Mutational analysis of a minibinder against yeast uridylate kinase

The target is uridylate kinase from Saccharomyces cerevisiae, an enzyme that phosphorylates UMP. The site spans several helices and loops, where many arginines and lysines lie alongside small nonpolar patches.

Target sequence: MTAATTSQPAFSPDQVSVIFVLGGPGAGKGTQCEKLVKDYSFVHLSAGDLLRAEQGRAGSQYGELIKNCIKEGQIVPQEITLALLRNAISDNVKANKHKFLIDGFPRKMDQAISFERDIVESKFILFFDCPEDIMLERLLERGKTSGRSDDNIESIKKRFNTFKETSMPVIEYFETKSKVVRVRCDRSVEDVYKDVQDAIRDSL

The binder has 69 residues and three helices.

Starting sequence: DEERRQYWRDLIRDAIKELEKYKDKFDEEFLENFIRGKIKRLDENADDEEILKEIYFQVEYLLDSVEDR

Co-folded model of the target and the binder:
């Protein structure tokens, strides 16, 4: 990757509106993103979707590299993930679409810093917060109906705690900038969406 | 240390098992190659915590794209 982005991001926040959407497993952020796409015409981007789509995209400078990484078991470099996000935003801007939900990214501070340095300053993080005690209650309720073992409960708890350990520093950083909207996800889809809509109205 | 490395190894294997539950959401060849590749890299780099973290994040990105959809 070149150092061409050392002085200016590719887009201004007046040109491109980005909301980072974060939440741990079971937070329901995908459902909320779908509602925002339908009601507000956001473009929904996720790193997983972009990775899968790029393999088959004609003219991609990264498609062959990604295919080879997957076949050989290699880790796709973070620079590729950032490039996919940049290219997706650029393509949509050319199609006169300027509002974006970036789902499940960033998950590390260097991703957040690199994105805002090289691509565009975000509007805010929309953080779907599920307290641990609520997560455990949901897990215990599912265990009664699904016949779950203690190993499955422990596995989900590890994923939740890992999300907190890796993503909370990012969220705390954006909170120092007053750029986090925290929405509790322990309510109905519609109650959660009401707060999401308020955040969009108040912050955009 | 070794306790943290074992934490990441377990987490990767558990996330892959979870990802397999969504196999009908993926191209079959893509998912088979992805899982085989991540397991191979996990086994080859079991003592490198930073590589283990990156393996997990890539599995989680894929899993996140299909959960709650």
């Amino acid at each position: 990757m070149t150092a061409a982005t050392t002085s200016q991001p590719a887009f201004s926040p007046d040109q491109v509106s980005v909301i980072f959407v974060l939440g741990g497993p079971g937070a329901g952020k995908g459902t909320q993103c779908e509602k925002l796409v339908k009601d507000y015409s956001f473009v929904h981007l996720s790193a997983g979707d972009l990775l899968r789509a790029e393999q088959g995209r004609a003219g991609s400078q990264y498609g062959e590299l990604i295919k080879n990484c997957i076949k050989e078991g290699q880790i796709v470099p973070q620079e590729i993930t950032l490039a996919l996000l940049r290219n997706a935003i650029s393509d949509n801007v050319k199609a006169n679409k300027h509002k974006f939900l970036i789902d499940g990214f960033p998950r590390k501070m260097d991703q957040a810093i690199s994105f805002e340095r090289d691509i565009v300053e975000s509007k805010f993080i929309l953080f779907f917060d599920c307290p641990e005690d609520i997560m455990l209650e949901r897990l215990l309720e599912r265990g009664k109906t699904s016949g779950r073992s203690d190993d499955n409960i422990e596995s989900i708890k590890k994923r939740f705690n890992t999300f907190k350990e890796t993503s909370m520093p990012v969220i705390e950083y954006f909170e120092t900038k007053s750029k986090v909207v925290r929405v509790r996800c322990d309510r109905s889809v519609e109650d959660v969406y009401k707060d999401v809509q308020d955040a969009i109205r108040d912050s955009l | 240390d070794e306790e943290r490395r074992q934490y990441w190894r377990d987490l990767i294997r558990d996330a892959i098992k979870e990802l397999e539950k969504y196999k009908d959401k993926f191209d079959e060849e893509f998912l088979e190659n992805f899982i085989r590749g991540k397991i191979k890299r996990l086994d080859e780099n079991a003592d490198d915590e930073e590589i283990l973290k990156e393996i997990y994040f890539q599995v989680e990105y894929l899993l996140d794209s299909v959960e709650d959809r």

All structures and outcomes here reflect how a structure prediction model sees the interface, and none comes from an experiment. Each variant is made from, and compared with, the best design so far, called the template. Mutations are always in the binder, and target residues are identified as such.

Variant 1. Mutating Y to E at position 7, in helix 1, makes no appreciable difference in silico. The tyrosine lies against target K158 and hydrogen-bonds to its backbone and to target T162. Glutamate keeps only the packing, while binder R4 gains a salt bridge to target E165. The hydrogen bonds may be dispensable, or the new bridge may offset their loss. The template is unchanged.

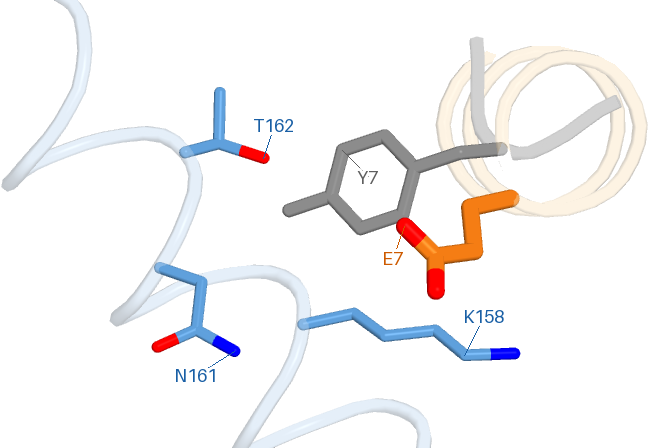
Y to E at position 7, with the old side chain in gray, the new one in orange and target K158, N161 and T162 in blue. Dashes in these pictures mark polar contacts in a single prediction; some don't hold up in repeat predictions, and the text doesn't count them.

Variant 2. The combination of F to Y at position 34, E to A at position 54 and S to K at position 65 underperforms in silico and is dropped. In the template, F34 in helix 2 rests on target I70. In helix 3, E54 pairs with target K108 and S65 hydrogen-bonds to target R52. The variant cannot be placed reliably, so its contacts are unknown. Removing a salt bridge and bringing lysine near an arginine are both plausible costs.

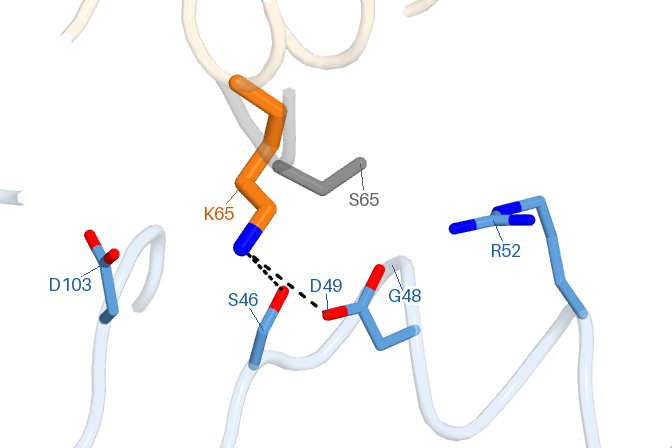
S to K at position 65, with target G48, D49 and R52.

Variant 3. Changing G to N at position 37, in helix 2, is disfavored by the calculation. Glycine only grazes target I70 and G73, and asparagine finds no lasting partner. Contacts shift elsewhere, with binder L11 leaving target R159 and binder F26 leaving target R52. A side chain here may disturb how the helices sit, and glycine is retained.

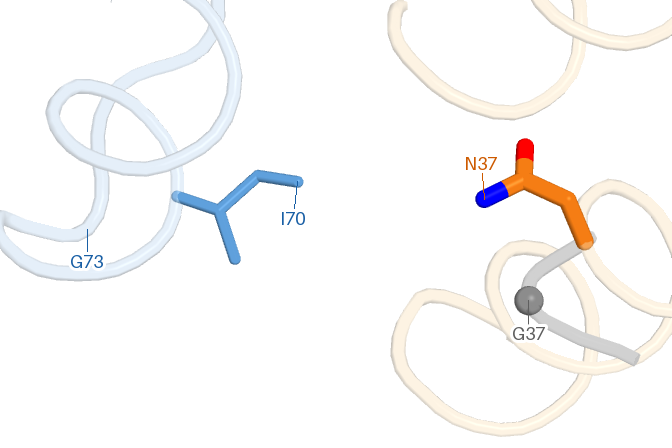
G to N at position 37, with target I70 and G73.

Variant 4. Three helix 3 mutations, I to L at position 55, E to Y at position 60 and D to L at position 64, are predicted to destabilize the complex greatly. In the template, I55 hardly reaches target I75, but E60 forms a salt bridge with target R159, as D64 does with target K29 and R107. No dependable arrangement emerges for the variant, which is discarded. Removing two acids from this basic surface is a likely cause, although no mutation is isolated.

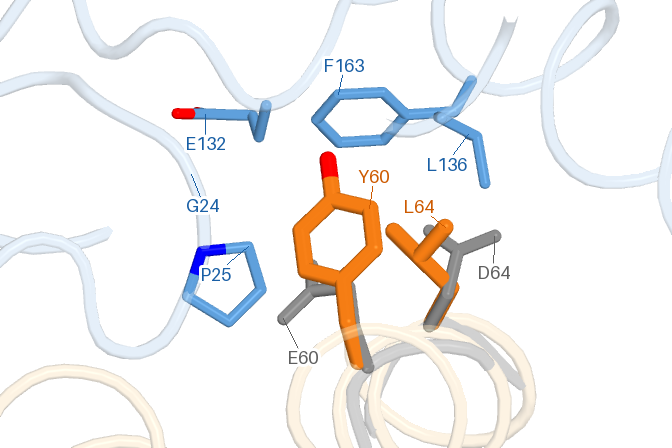
E to Y at position 60 and D to L at position 64, with the old binder overlaid on the new pose near target G24, P25 and F163.

Variant 5. With W to T at position 8, I to F at position 55 and Q to Y at position 58, the design underperforms by a wide margin in silico. W8 in helix 1 originally covers target T162, while Q58 in helix 3 fits against target I75 and V76 and hydrogen-bonds to the latter's backbone. The new binding mode is too uncertain to interpret. Two added rings might crowd that target loop, and losing the tryptophan may also matter. The template stands.

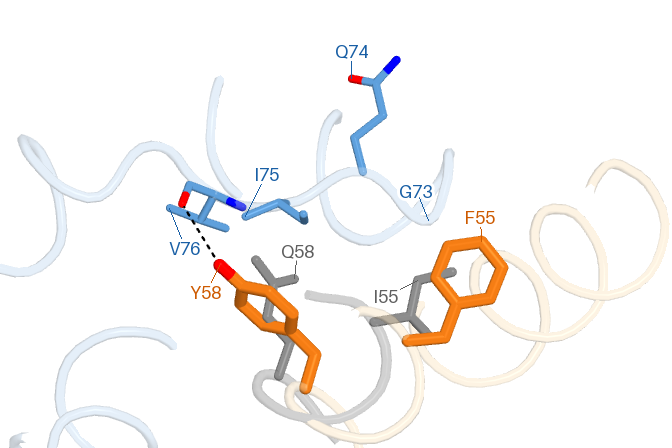
Q to Y at position 58 and I to F at position 55, with target Q74, I75 and V76.

Variant 6. Together, F to N at position 34, K to M at position 38 and E to S at position 54 are disfavored by the calculation. In helix 2, N34 still meets target I70, but M38 loses the lysine's hydrogen bond to the backbone of target Q74. In helix 3, S54 gives up the salt bridge to target K108 and most of the contact with target I75. These losses may add up, and the set is not kept.

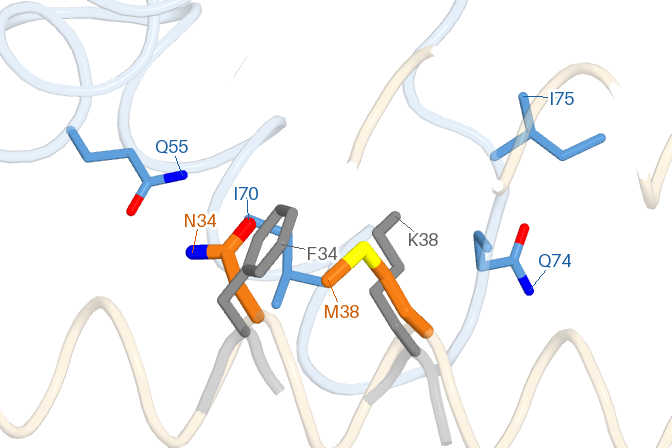
F to N at position 34 and K to M at position 38, with target Q55, I70 and Q74.

Variant 7. The mutation Q to R at position 58, in helix 3, is predicted to destabilize the complex severely. Glutamine provides packing and a backbone hydrogen bond at target V76, whereas the arginine variant has no trustworthy placement. A longer, positive side chain probably fits poorly so near target R107 and K108. Q58 stays.

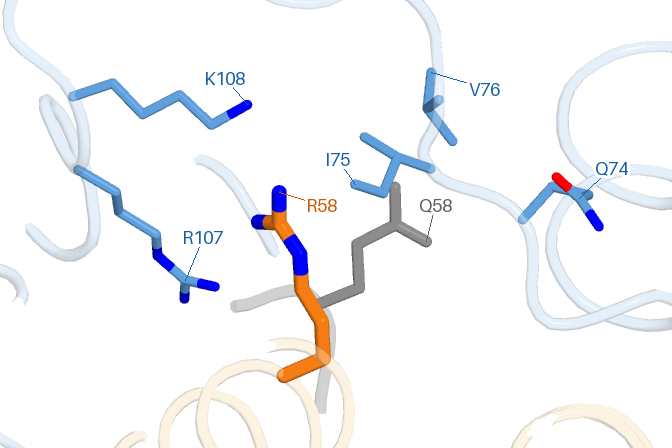
Q to R at position 58, with target I75, V76, R107 and K108.

Variant 8. A design carrying N to F at position 33, Y to D at position 61 and S to L at position 65 outperforms the template in silico and replaces it. In helix 3, D61 trades the tyrosine's packing on target A47 and R107, and its hydrogen bond to target Q111, for a salt bridge to that arginine. L65 loses the serine's hydrogen bond to target R52 but lies across target G48 and D49. Position 33, in helix 2, only brushes target I70 and K71 before and after. The new charge pair is an attractive explanation, but the credit cannot be divided.

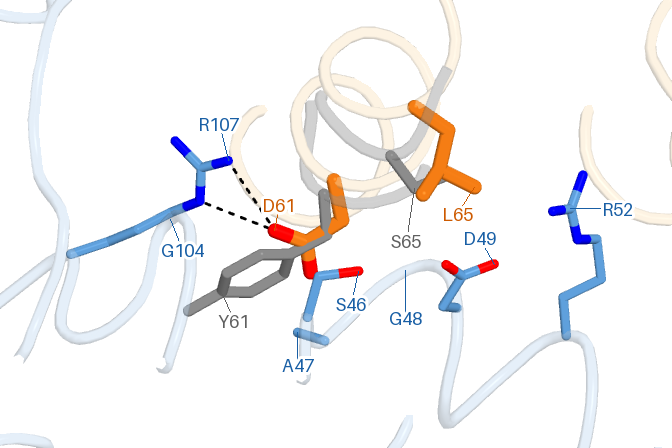
Y to D at position 61 and S to L at position 65, with target G48, D49, R52 and R107.

Variant 9. Introducing K to N at position 40, R to F at position 41 and E to W at position 60 leaves predicted stability about the same. In helix 2, N40 loses a faint contact with target E72, and F41 keeps target G73 but not I75. In helix 3, W60 exchanges the salt bridge to target R159 for packing on target R107 and F163, perhaps an even trade. None is carried forward.

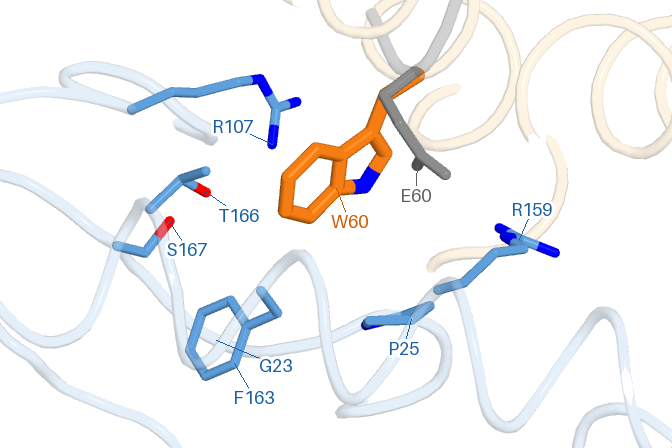
E to W at position 60, with target R107, R159 and F163.

Variant 10. Mutating K to L at position 40, in helix 2, is favored by the calculation, and leucine enters the template. Lysine scarcely reaches target E72, and leucine has no consistent contact with the target. The only gain is elsewhere, between binder L62 and target G48, so the contacts do not readily explain the result.

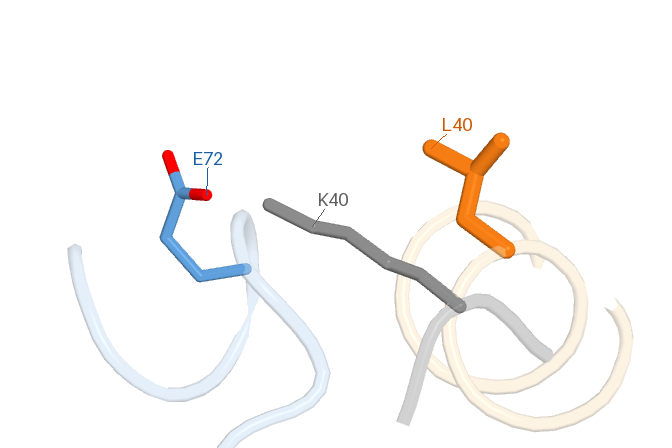
K to L at position 40, with target E72.

Variant 11. The charge reversal K to E at position 25, in helix 1, is neutral in silico and is not adopted. Either side chain only skims target R52, which suggests that the position is too peripheral for its charge to matter.

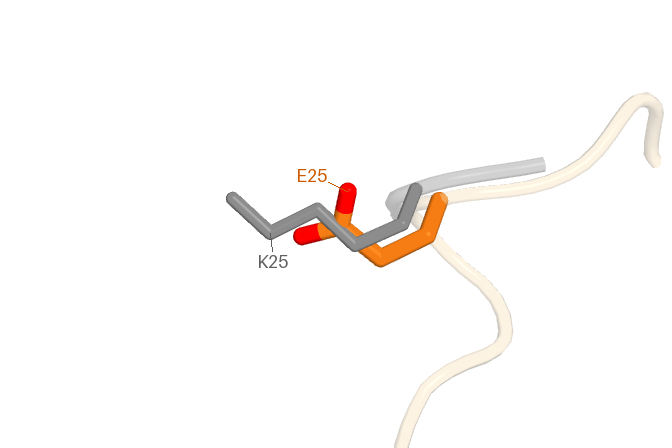
K to E at position 25, with no target residue near enough to be drawn.

Variant 12. Combining F to L at position 30, F to E at position 33 and E to D at position 67 is strongly disfavored by the calculation. In helix 2 of the template, F30 contacts target R52, Q55 and I70, and F33 now lies on target K71. E67, in helix 3, reaches target L139 and R142 and pairs with target R159. The variant's position on the target is unresolved. Reduced aromatic surface and a shorter acid could each contribute, and the template is kept.

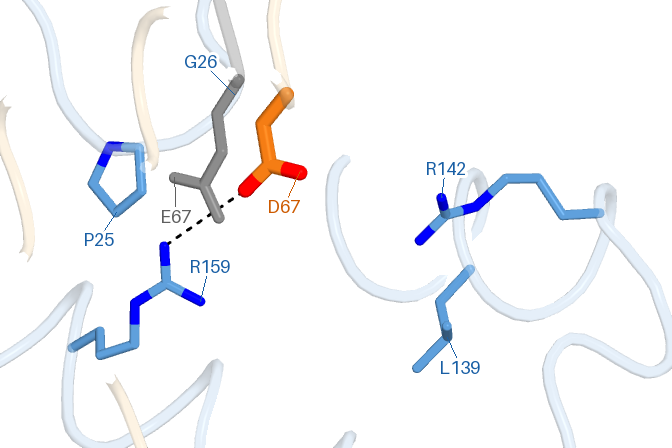
E to D at position 67, with target L139, R142 and R159.

Variant 13. Changing L to D at position 11, in helix 1, is predicted to destabilize the complex. Leucine nestles against target K158, R159 and T162, while aspartate offers just a hydrogen bond to the threonine. Lysine and arginine have long hydrocarbon stems, and covering them appears more useful here than supplying an opposite charge. L11 is retained.

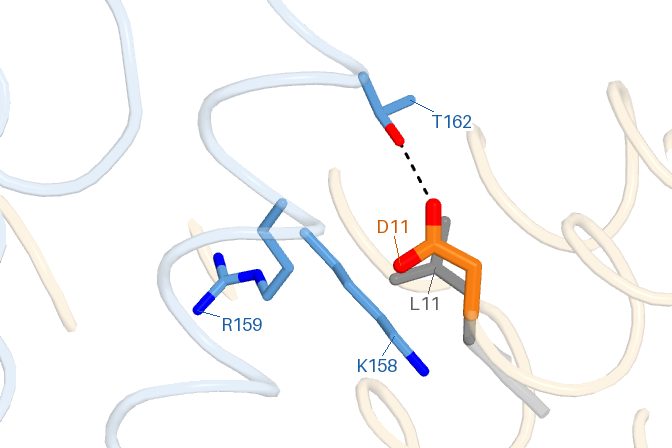
L to D at position 11, with target K158, R159 and T162.

Variant 14. A helix 3 variant with E to D at position 54, Y to W at position 56 and F to L at position 57 underperforms in silico and is set aside. D54 preserves the contacts with target I75 and K108, and W56 adds packing on target R159 and a hydrogen bond to target T162. L57 still meets target R107 but no longer reaches target T166. That loss, with others elsewhere, may outweigh the gains, though the contacts give no clear answer.

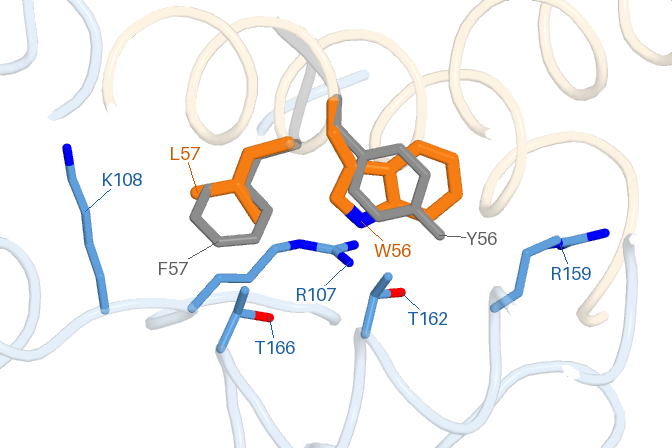
F to L at position 57 and Y to W at position 56, with target R107, R159, T162 and T166.

Variant 15. The mutations E to M at position 18, K to G at position 21 and R to A at position 41 are jointly predicted to stabilize the complex, and all join the template. In helix 1, E18 makes only glancing contacts, whereas methionine settles against target S155, I156 and R159. Position 21 remains marginal, and A41 in helix 2 keeps the arginine's contact with target G73. The flexible, nonpolar methionine may fill an underused surface, but it is not tested alone.

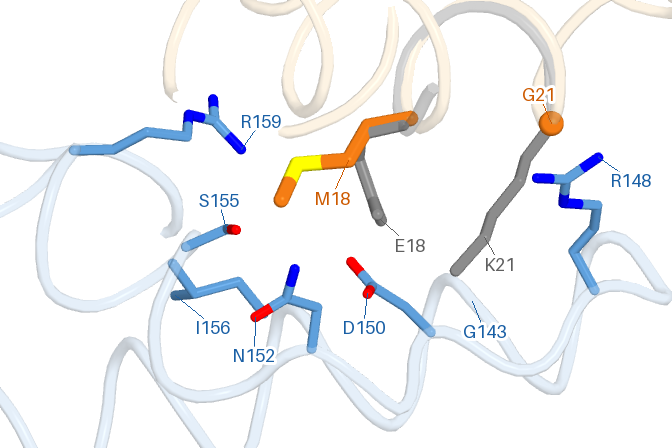
E to M at position 18 and K to G at position 21, with target N152, S155, I156 and R159.

Variant 16. With F to N at position 34 alone, the design outperforms the template in silico and succeeds it. By this stage the helix 2 phenylalanine has little contact with target I70, and the asparagine amide instead hydrogen-bonds to target Q55. Binder R69 also shifts from target E34 to target S46 and D49. The same mutation appears in variant 6, so that loss probably reflects the accompanying mutations or the earlier template.

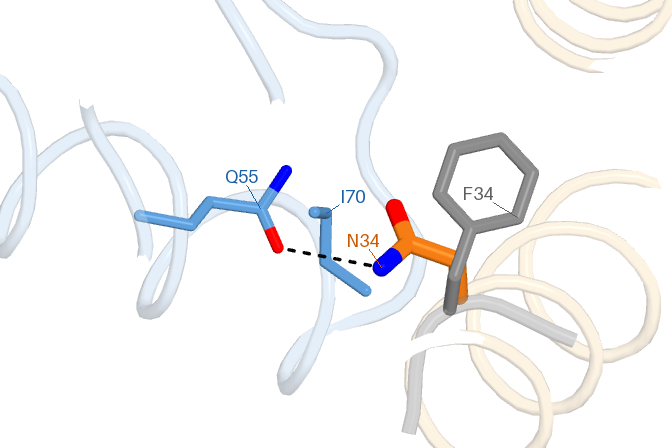
F to N at position 34, with target Q55 and I70.

Variant 17. On its own, E to W at position 60, in helix 3, is neither favored nor disfavored by the calculation. As in variant 9, packing on target R107 and F163 replaces the salt bridge to target R159, supporting the idea that either interaction can serve. E60 stays.

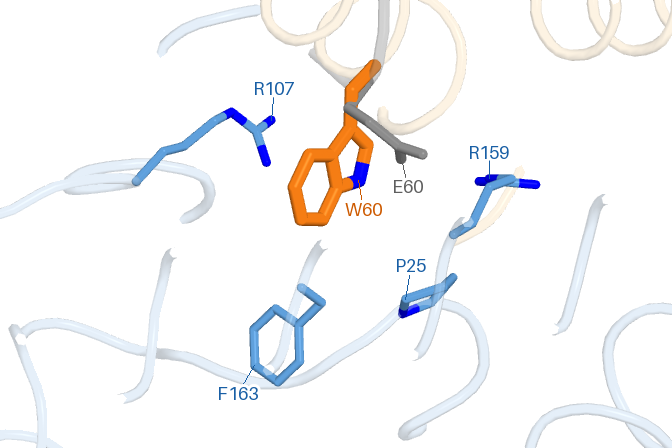
E to W at position 60, with target P25, R107, R159 and F163.

The best design overall is variant 16, which far outperforms the starting design in silico and has a confidently predicted interface. It differs from the start by M18, G21, F33, N34, L40, A41, D61 and L65.

Final sequence: DEERRQYWRDLIRDAIKMLEGYKDKFDEEFLEFNIRGKILALDENADDEEILKEIYFQVEDLLDLVEDR

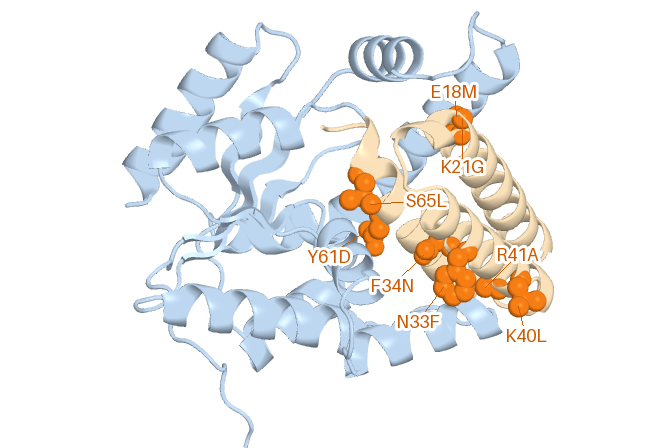
The whole final complex, with the target in pale blue, the binder in pale orange and side chains that differ from the start as orange spheres.

Against this target, the predictions favor an acidic helix 3, with binder E54 facing target K108, binder D61 and D64 facing target R107, and binder E60 and E67 facing target R159. Position 60 accepts tryptophan about equally well. Among these acids, the favored design keeps glutamine at 58 for the backbone of target V76, an aromatic ring at 57 and leucine at 65. Much of this pattern rests on modelled contacts and combined mutations, so individual contributions remain uncertain.

On helix 1, the predictions favor nonpolar side chains against the target helix bearing K158 and R159, namely leucine at 11 and, less certainly, methionine at 18. On helix 2, they favor asparagine at 34 for target Q55, leucine over lysine at 40, and probably aromatic rings at 30 and 33. They argue against arginine at 58, aspartate at 11 and asparagine at 37, and, more tentatively, against removing several helix 3 acids at once or shrinking the aromatic residues at 8, 30, 33 and 57.